# Fitting a helical minibinder to ribosomal protein uS7m

How can a small binder cover a surface where greasy and charged side chains lie side by side? Nonpolar groups favor shelter from water, while charges need either water or a partner. This is the problem posed by a site of strands, loops and helices on the small ribosomal subunit protein uS7m from Chromadorea.

The target sequence, which may be one domain of the protein: MTTKLARFAQKRWISSTTSTSNMYDPRVFRDPVTNVQELRKPLDSDDERNFLFLKAMKSDATPVFYRDHVIDKLIRVCTKDGEKETSRKNVLSALEIIKRRQYKAWAKASEEEKKSIELDPFLVAKKGIKNCHPLMKLQGVTRGGTTYQVPFPIEEPEAEFRAMKMMRDICRVRSKHGETHFKDILATELLAASQNEGSTIQAKQELHKTCEANRAYAHYRA

The starting binder, with 64 residues and two helices at the interface: MNPLDRIYIYYKEKYQRLKREAEENPGDEEIQEGYRDFERWFKRFEKAYLRYRERERRRERENQ

Predicted starting complex, target first:
């Protein structure tokens, strides 16, 4: 009971805070901090981030806006060399970039076009990732000295991971300079994917074409 | 027609053929085992495919 009670209390805290009060707090979605002088500025003593930000960001807990399961997983997938804070900054900066781009597009749009523009960067990112979910994977199976690429159906959690990994890898390849470049590429790719476009969507489509070409091998087992 | 739809048609036709063969040969253990093995795989694939099709139908409604 004691172990379950501790996990229950933490789970309840995260779920309650994430779902109800702070989805669109502008303080979380301001421009990414790339200025060293701004990084050195302390938070005001009354700032809510003093209670959530410092202790919650070490390993498991995040500020309210980081408790979205899809975004939290994307942060973990984009983590390189255990540097989760760098990944978090990149992903949140990408969401802020999406927010600003969507607002610009909305402000310039006709009344008819405004209805189709999603302003919530979390919903844009989640739709983008969802659109990239592959239905199948290819796995090498060796029979008689020949390795075949065998298509296998995959479940939603693995499909989600593979979508995120494909996007991460594409964005990393495109990045030739620092983290700032990665966040811009990720924002562009998430937005394009939300419209069922972009390089990650193309990679998913190519994967499915290869699965079709290898469909006769589906009964081989590893 | 996209690759996933063509994949589904291929596997469904194979499933129906193996099912019919198993019904016609109830005493042949090799045929029965082959049918049961493919059925397990195909039901996993069909479940995933039907989720995909439902998502595609929702996307089409939202864009119209």
């Amino acid at each position: 009971m004691t172990t379950k009670l501790a996990r229950f209390a933490q789970k309840r805290w995260i779920s309650s805070t994430t779902s109800t009060s702070n989805m669109y707090d502008p303080r979380v979605f301001r421009d990414p901090v790339t200025n060293v002088q701004e990084l050195r500025k302390p938070l005001d003593s009354d700032d809510e981030r003093n209670f959530l930000f410092l202790k919650a960001m070490k390993s498991d807990a995040t500020p309210v806006f980081y408790r979205d399961h899809v975004i939290d997983k994307l942060i973990r997938v984009c983590t390189k060399d255990g540097e989760k804070e760098t990944s978090r900054k990149n992903v949140l900066s990408a969401l802020e970039i999406i927010k600003r781009r969507q607002y610009k597009a909305w402000a310039k749009a006709s009344e008819e076009e405004k209805k189709s523009i999603e302003l919530d960067p979390f919903l844009v990112a989640k739709k983008g990732i969802k659109n990239c979910h592959p239905l199948m994977k290819l796995q090498g199976v060796t029979r008689g000295g020949t390795t075949y690429q065998v298509p296998f159906p995959i479940e939603e959690p693995e499909a989600e991971f593979r979508a995120m990994k494909m996007m991460r890898d594409i964005c990393r390849v495109r990045s030739k300079h620092g983290e700032t470049h990665f966040k811009d590429i990720l924002a562009t790719e998430l937005l394009a994917a939300s419209q069922n476009e972009g390089s990650t969507i193309q990679a998913k489509q190519e994967l499915h074409k290869t699965c079709e070409a290898n469909r006769a091998y589906a009964h081989y087992r590893a | 027609m996209n690759p996933l739809d063509r994949i589904y048609i291929y596997y469904k036709e194979k499933y129906q053929r193996l099912k019919r063969e198993a019904e016609e040969n109830p005493g042949d253990e090799e045929i029965q085992e082959g049918y049961r093995d493919f059925e397990r795989w195909f039901k996993r694939f069909e479940k995933a495919y039907l989720r995909y099709r439902e998502r595609e139908r929702r996307r089409e409604r939202e864009n119209q």

All structures and binding outcomes here are computed, not measured. Each step mutates the reference, meaning the best design so far, and is compared with it. Residues numbered up to 64 below belong to the binder, and those above 100 to the target.

## Step 1: L4S, Y10K and W41E

What happens when polar side chains replace L4 and Y10 on helix 1 and W41 on helix 2?

Result: The variant is predicted to bind far worse, and the starting design remains the reference. Originally, L4 rests on target L135 and H208, Y10 on R215 and A216, and W41 on M136, P153 and A218. The variant has no reliable placement. Lost nonpolar surface is a likely cause, though no single mutation can be blamed.

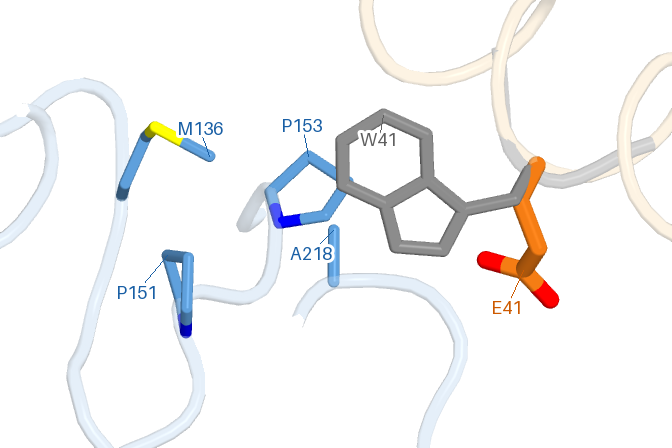
W41E is overlaid on the earlier pose near M136, P151, P153 and A218, with the old side chain gray, the new one orange and target residues blue. The close-ups each come from a single predicted structure, whose polar contacts are dashed; some don't hold up in repeat predictions, and the text doesn't count them.

## Step 2: P3V

How does valine compare with proline at the start of helix 1?

Result: Predicted binding is far better, and P3V enters the reference. Valine keeps proline's contacts with target K209 and E212 and adds H208. Elsewhere, Y52 settles against L135 and R51 against E156, while the R51–E155 and R55–E156 salt bridges disappear. The branched side chain plausibly fits this target helix more closely.

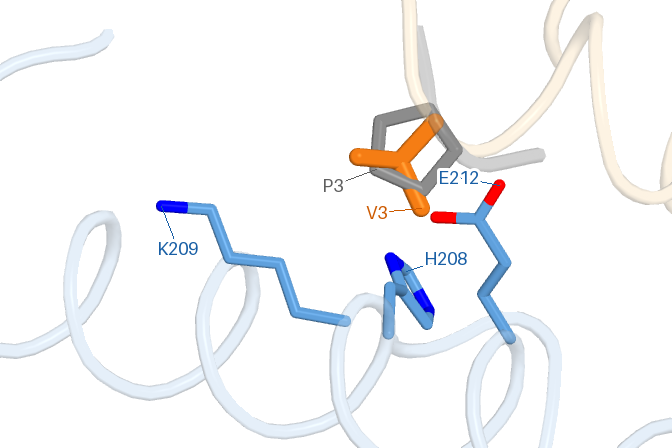
P3V is shown with target H208, K209 and E212.

## Step 3: R44P

What does proline do in place of arginine within helix 2?

Result: Predicted binding is about the same, so the reference stands. R44 lies against target P153 and hydrogen-bonds to its backbone. Proline keeps only the packing, and binder R40 comes near the like-charged R221. The hydrogen bond seems dispensable, although the contacts do not explain why a helix-disrupting residue costs so little.

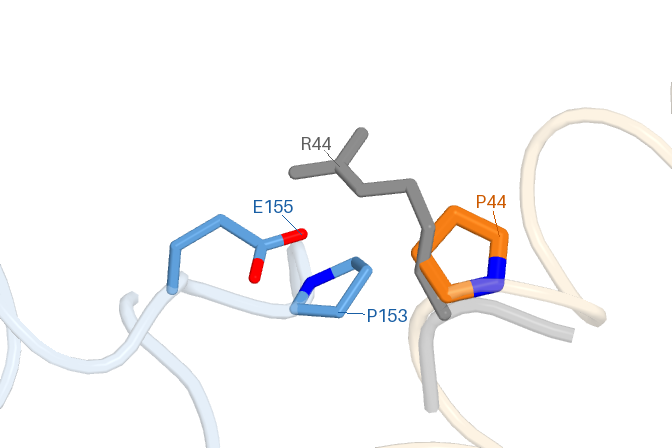
R44P is shown with target P153 and E155.

## Step 4: I7A and R59H

How does the binder respond to alanine in helix 1 and histidine late in helix 2?

Result: This pair is predicted to bind far worse and is dropped. I7 fits against target C211 and E212, whereas alanine only grazes E212. Neighboring R6 also loses its packing and salt bridge with E212. Position 59 hardly reaches the target before or after, so a gap at position 7 is the likelier cause.

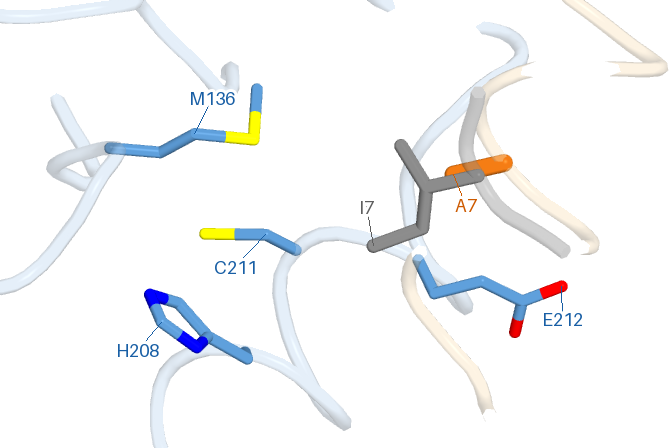
I7A is shown with target M136, H208, C211 and E212.

## Step 5: L4I, Y11E and R44Q

What follows from a leucine isomer at 4, an acid at 11 and an amide at 44?

Result: The prediction is far worse binding, and none is kept. In the reference, Y11 lies on target R215 and A218 and hydrogen-bonds to the R215 backbone, while L4 meets L135 and H208. The variant's position is too uncertain to assign contacts. Since position 44 tolerates proline, suspicion falls on the lost ring at 11 or the altered branching at 4.

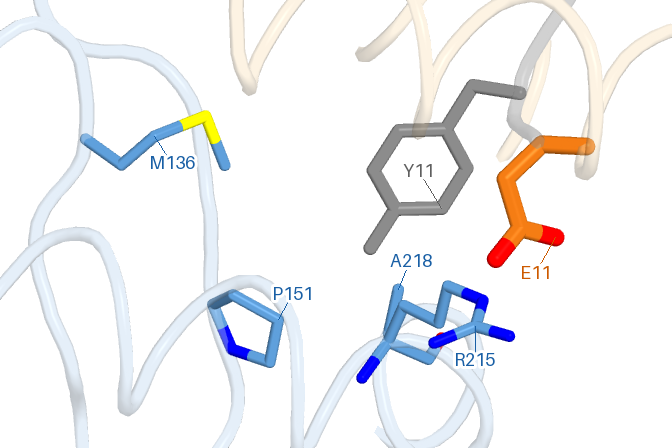
Y11E is shown with target M136, P151, R215 and A218.

## Step 6: I7L and Y10R

What is the effect of leucine and arginine on successive turns of helix 1?

Result: Together they are predicted to bind far worse, leaving the reference unchanged. I7 normally contacts target C211 and E212, and Y10 contacts R215, but no dependable pose emerges for the variant. Leucine's different shape may fit poorly, or the new arginine may repel R215.

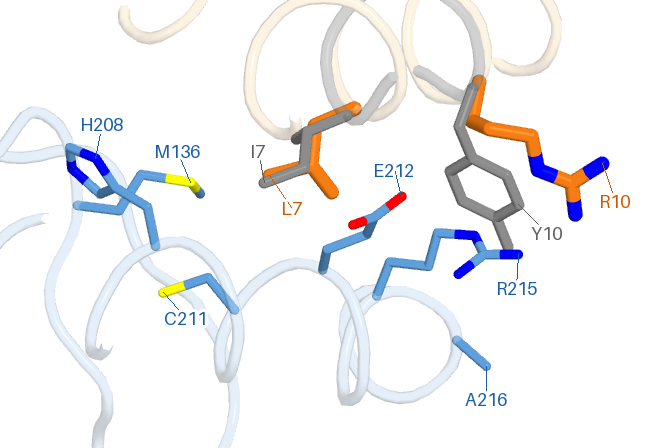
I7L and Y10R are shown with target M136, H208, C211, E212, R215 and A216.

## Step 7: D37N and R59D

What if helix 2 loses an acid at one position and gains one at another?

Result: There is little change in predicted binding, and neither mutation is retained. D37 has no stable partner, and asparagine merely brushes target R221. Aspartate at 59 trades slight contact with N131 and N196 for a salt bridge to K127. Y52 gains a hydrogen bond to K204, while R44 loses its packing on P153. Such peripheral polar contacts may offer little over contact with water.

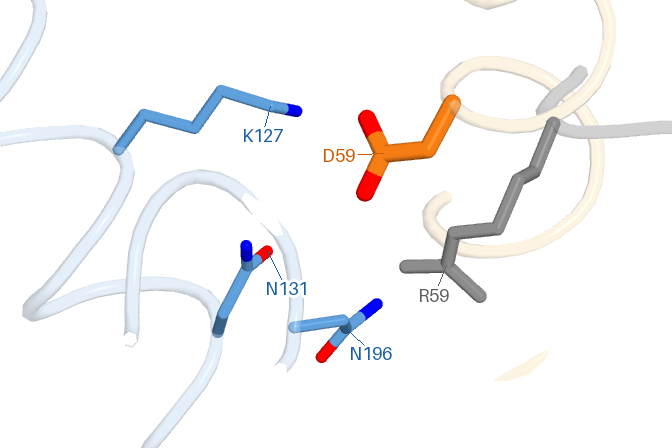
R59D is shown with target K127, N131 and N196.

## Step 8: R6H and I7V

How do two shorter side chains fare side by side in helix 1?

Result: Binding is predicted to be far worse, so both are set aside. In the reference, R6 forms a salt bridge with target E212, and I7 lies against C211 and E212. The variant cannot be placed with confidence. Shorter, mostly neutral histidine probably cannot replace that ion pair, but valine's share is unresolved here.

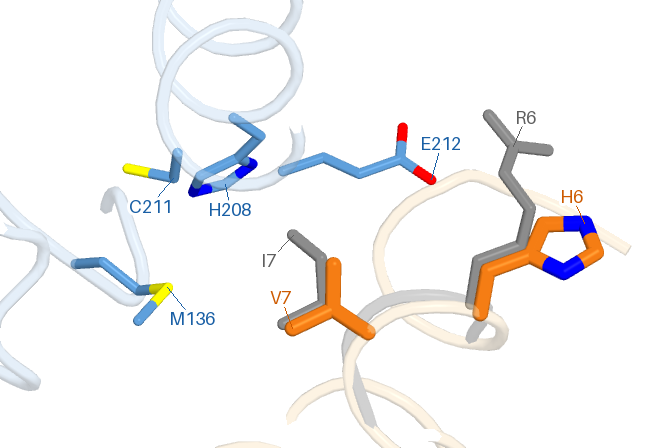
R6H and I7V are overlaid on the earlier pose near target M136, H208, C211 and E212.

## Step 9: K14A, G34H and W41F

What comes of alanine in helix 1 together with histidine and phenylalanine in helix 2?

Result: This variant is predicted to bind better and becomes the reference. Phenylalanine keeps tryptophan's contacts with target P153 and A218, giving up M136 and adding R221. H34 lightly touches H219 where glycine had no partner, and Y10 gains A216. Position 14 has no lasting contact either way. The smaller ring may fit better, or replacing glycine may steady the helix, but the credit cannot be divided.

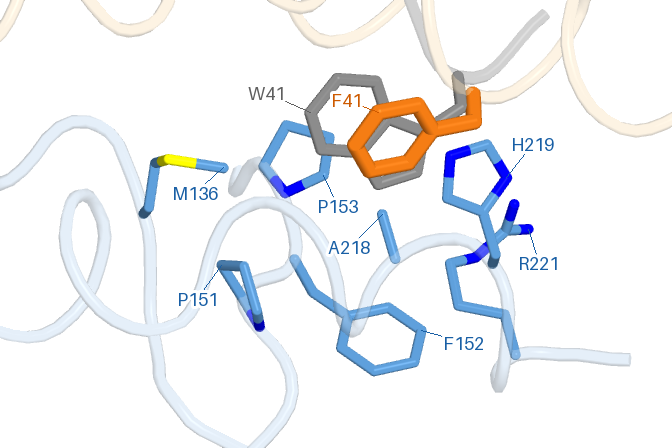
W41F is shown with target M136, P151, F152, P153, A218, H219 and R221.

## Step 10: L4N

How does asparagine compare with the similarly sized leucine in helix 1?

Result: On its own, L4N is predicted to bind far worse, and leucine stays. L4 nestles against target L135 and H208, whereas the variant has no trustworthy pose. An amide is costly to bury without hydrogen-bond partners, which suggests that this spot needs a nonpolar side chain.

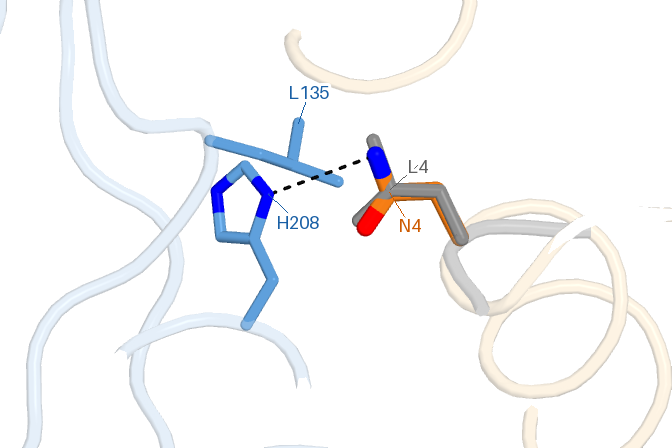
L4N is shown with target L135 and H208.

## Step 11: Y10R and F41V

What happens when each helix gives up an aromatic ring?

Result: The pair is predicted to bind worse and is not kept. The binder adopts a different pose. Y10 contacts target R215 and A216, while arginine retains R215, despite their like charges, and hydrogen-bonds to the E212 backbone. Valine exchanges F41's packing on P153, A218 and R221 for glancing contact with V141, V150, F152 and Y220. Both repulsion and lost bulk may contribute.

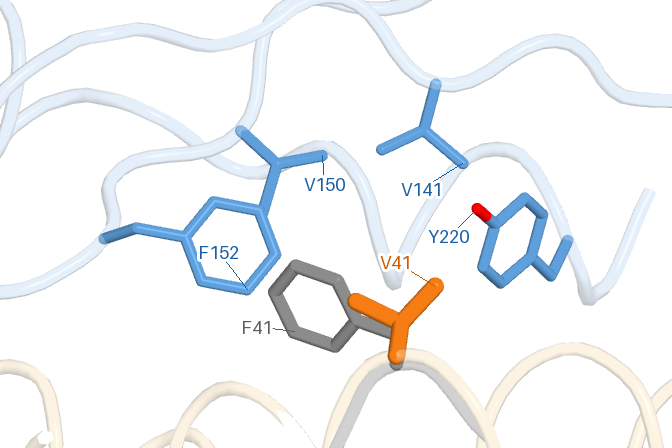
F41V is shown with target V141, V150, F152 and Y220, with the old binder overlaid on the new pose.

## Step 12: Y49F

What is the effect of removing this hydroxyl from helix 2?

Result: Predicted binding is essentially unchanged, and the reference keeps tyrosine. Y49 skims target L135, while phenylalanine packs against it, as F45 now does too. Y52 gains contact with H208 and a hydrogen bond to K204, but R44 loses its packing on P153. Added contacts evidently need not bring a net gain.

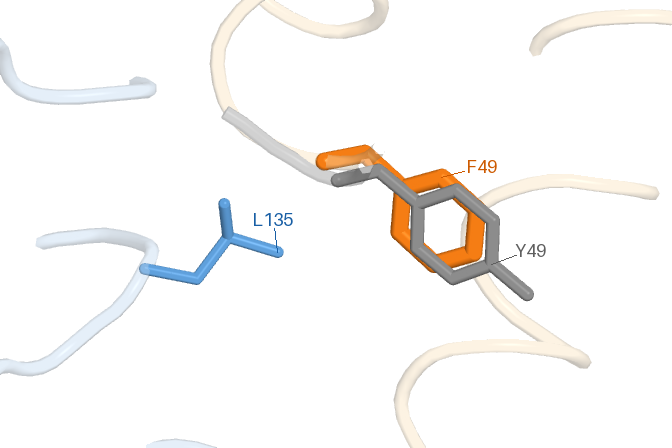
Y49F is shown with target L135.

## Step 13: D37G, F45L and R51V

How does helix 2 respond to three smaller side chains?

Result: The variant is predicted to bind about as well as the reference, which stays. Salt bridges from D37 to target R221 and from R51 to E156 vanish. Leucine keeps F45's contacts with M136 and P153 and adds L135. I7 gains M136 and A48 gains L135, which Y52 loses. Either the bridges matter little or the new packing offsets them.

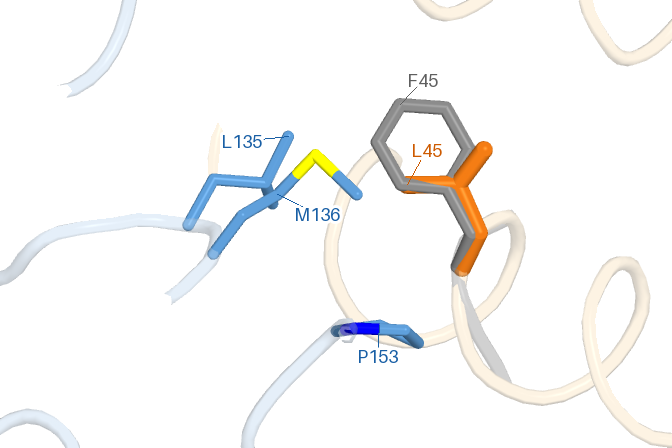
F45L is shown with target L135, M136 and P153.

## Step 14: I7V and R44K

What follows from one conservative mutation in each helix?

Result: Better binding is predicted, and both join the reference. The pose shifts. V7 leaves target C211 for M136 and P151 while keeping E212, and K44 rests on F152 in place of arginine's packing and hydrogen bond at P153. V3 and L4 gain M136, and N2 gains L135, at the expense of V3–K209, L4–H208 and R6–E212 packing.

The binder seems to benefit from settling onto the nonpolar strands. I7V also appears in step 8, so either R6H is the problem there or valine depends on its accompanying mutations.

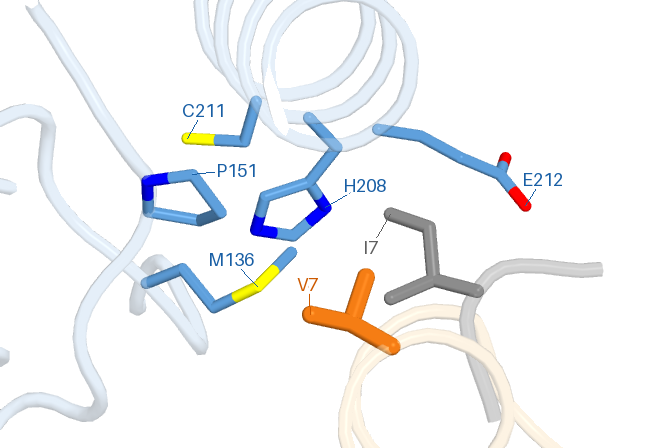
I7V is shown with target M136, P151, H208, C211 and E212.

## Step 15: L4F, R17E and R55L

What do a ring and a charge reversal in helix 1 do alongside leucine in helix 2?

Result: The combination is predicted to bind far worse and is discarded. F4 retains target L135 and M136 but loses P153. L55 gives up arginine's salt bridges to E155 and E156, and position 17 has no steady partner in either form. F45 gains M136, but N2 loses L135, and V7 and Y11 lose P151. The bulkier ring may displace helix 1, and the missing bridges may add to the cost.

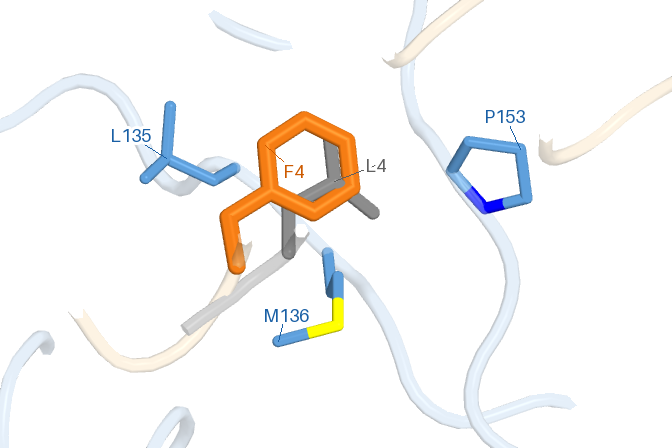
L4F is shown with target L135, M136 and P153.

## Step 16: F45Y and R59P

How do an added hydroxyl and a proline affect helix 2?

Result: Predicted binding is far worse, so the reference holds. Y45 keeps target F152 and P153 and adds M136, but V7 and Y11 lose P151. P59 loses arginine's salt bridge to E156, along with its proximity to the like-charged K130. The hydroxyl may suit the nonpolar patch poorly, or proline may distort the helix end.

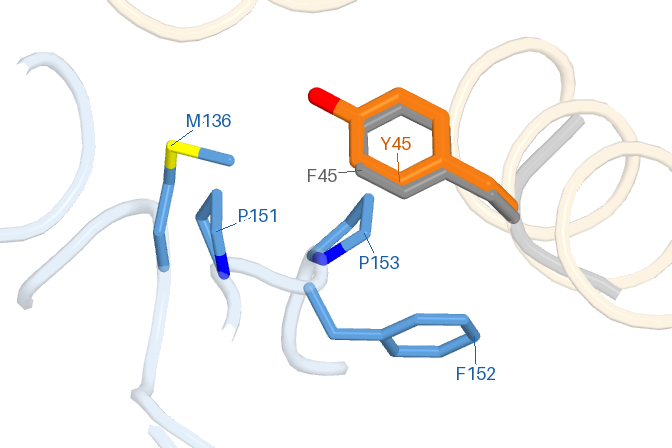
F45Y is shown with target M136, P151, F152 and P153.

## Step 17: V7I, H34F and K44R

What happens when positions 7 and 44 revert and position 34 becomes phenylalanine?

Result: This design is predicted to bind far worse and is not adopted. The pose shifts, with I7 returning to target C211 and R44 to P153, also forming a salt bridge with E155. V3 and L4 leave M136 and regain K209 and H208, respectively. F34 still touches H219 but loses histidine's hydrogen bond to that backbone and its contact with R221. Undoing the shift of step 14 probably hurts, and H34F may deepen the loss.

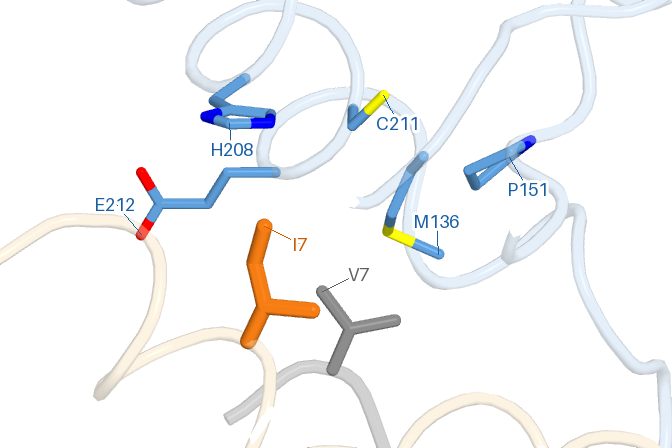
V7I is shown with target M136, P151, H208, C211 and E212.

## The best design and what the target wants

The best design comes from step 14 and carries P3V, I7V, K14A, G34H, W41F and R44K. It is predicted to bind far better than the start, with a confidently modelled interface.

Its sequence: MNVLDRVYIYYKEAYQRLKREAEENPGDEEIQEHYRDFERFFKKFEKAYLRYRERERRRERENQ

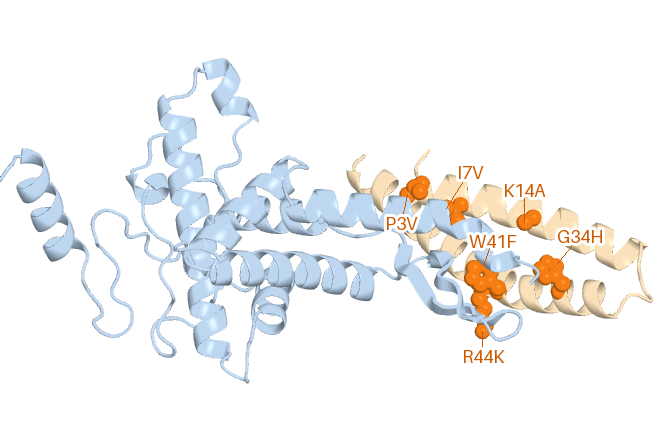
The final complex has the target in pale blue, the binder in pale orange and side chains that differ from the start as orange spheres.

The predictions favor compact nonpolar side chains at binder positions 3, 4 and 7, gathered around target M136, with L4 also covering L135 and P153. Single mutations support valine over proline at 3 and leucine over asparagine at 4. Valine at 7 is favored in company with K44, which rests on F152.

Aromatic rings carry much of the remaining modelled interface. Y10 and Y11 lie along R215, F41 covers V141, V150 and A218, and F45 meets F152 and P153, although leucine at 45 is tolerated in an earlier pose. Polar contacts border this core: R6 with E212, H34 with the H219 backbone, and R51, R55 and R59 with the acidic pair E155 and E156.

The predictions argue against a polar residue at 4 and, less directly, against charges at 10, 11 or 41, alanine at 7, and added bulk at 4 or 45, all of which appear only in combinations. Overall, they favor closely fitted nonpolar packing over extra salt bridges at the rim.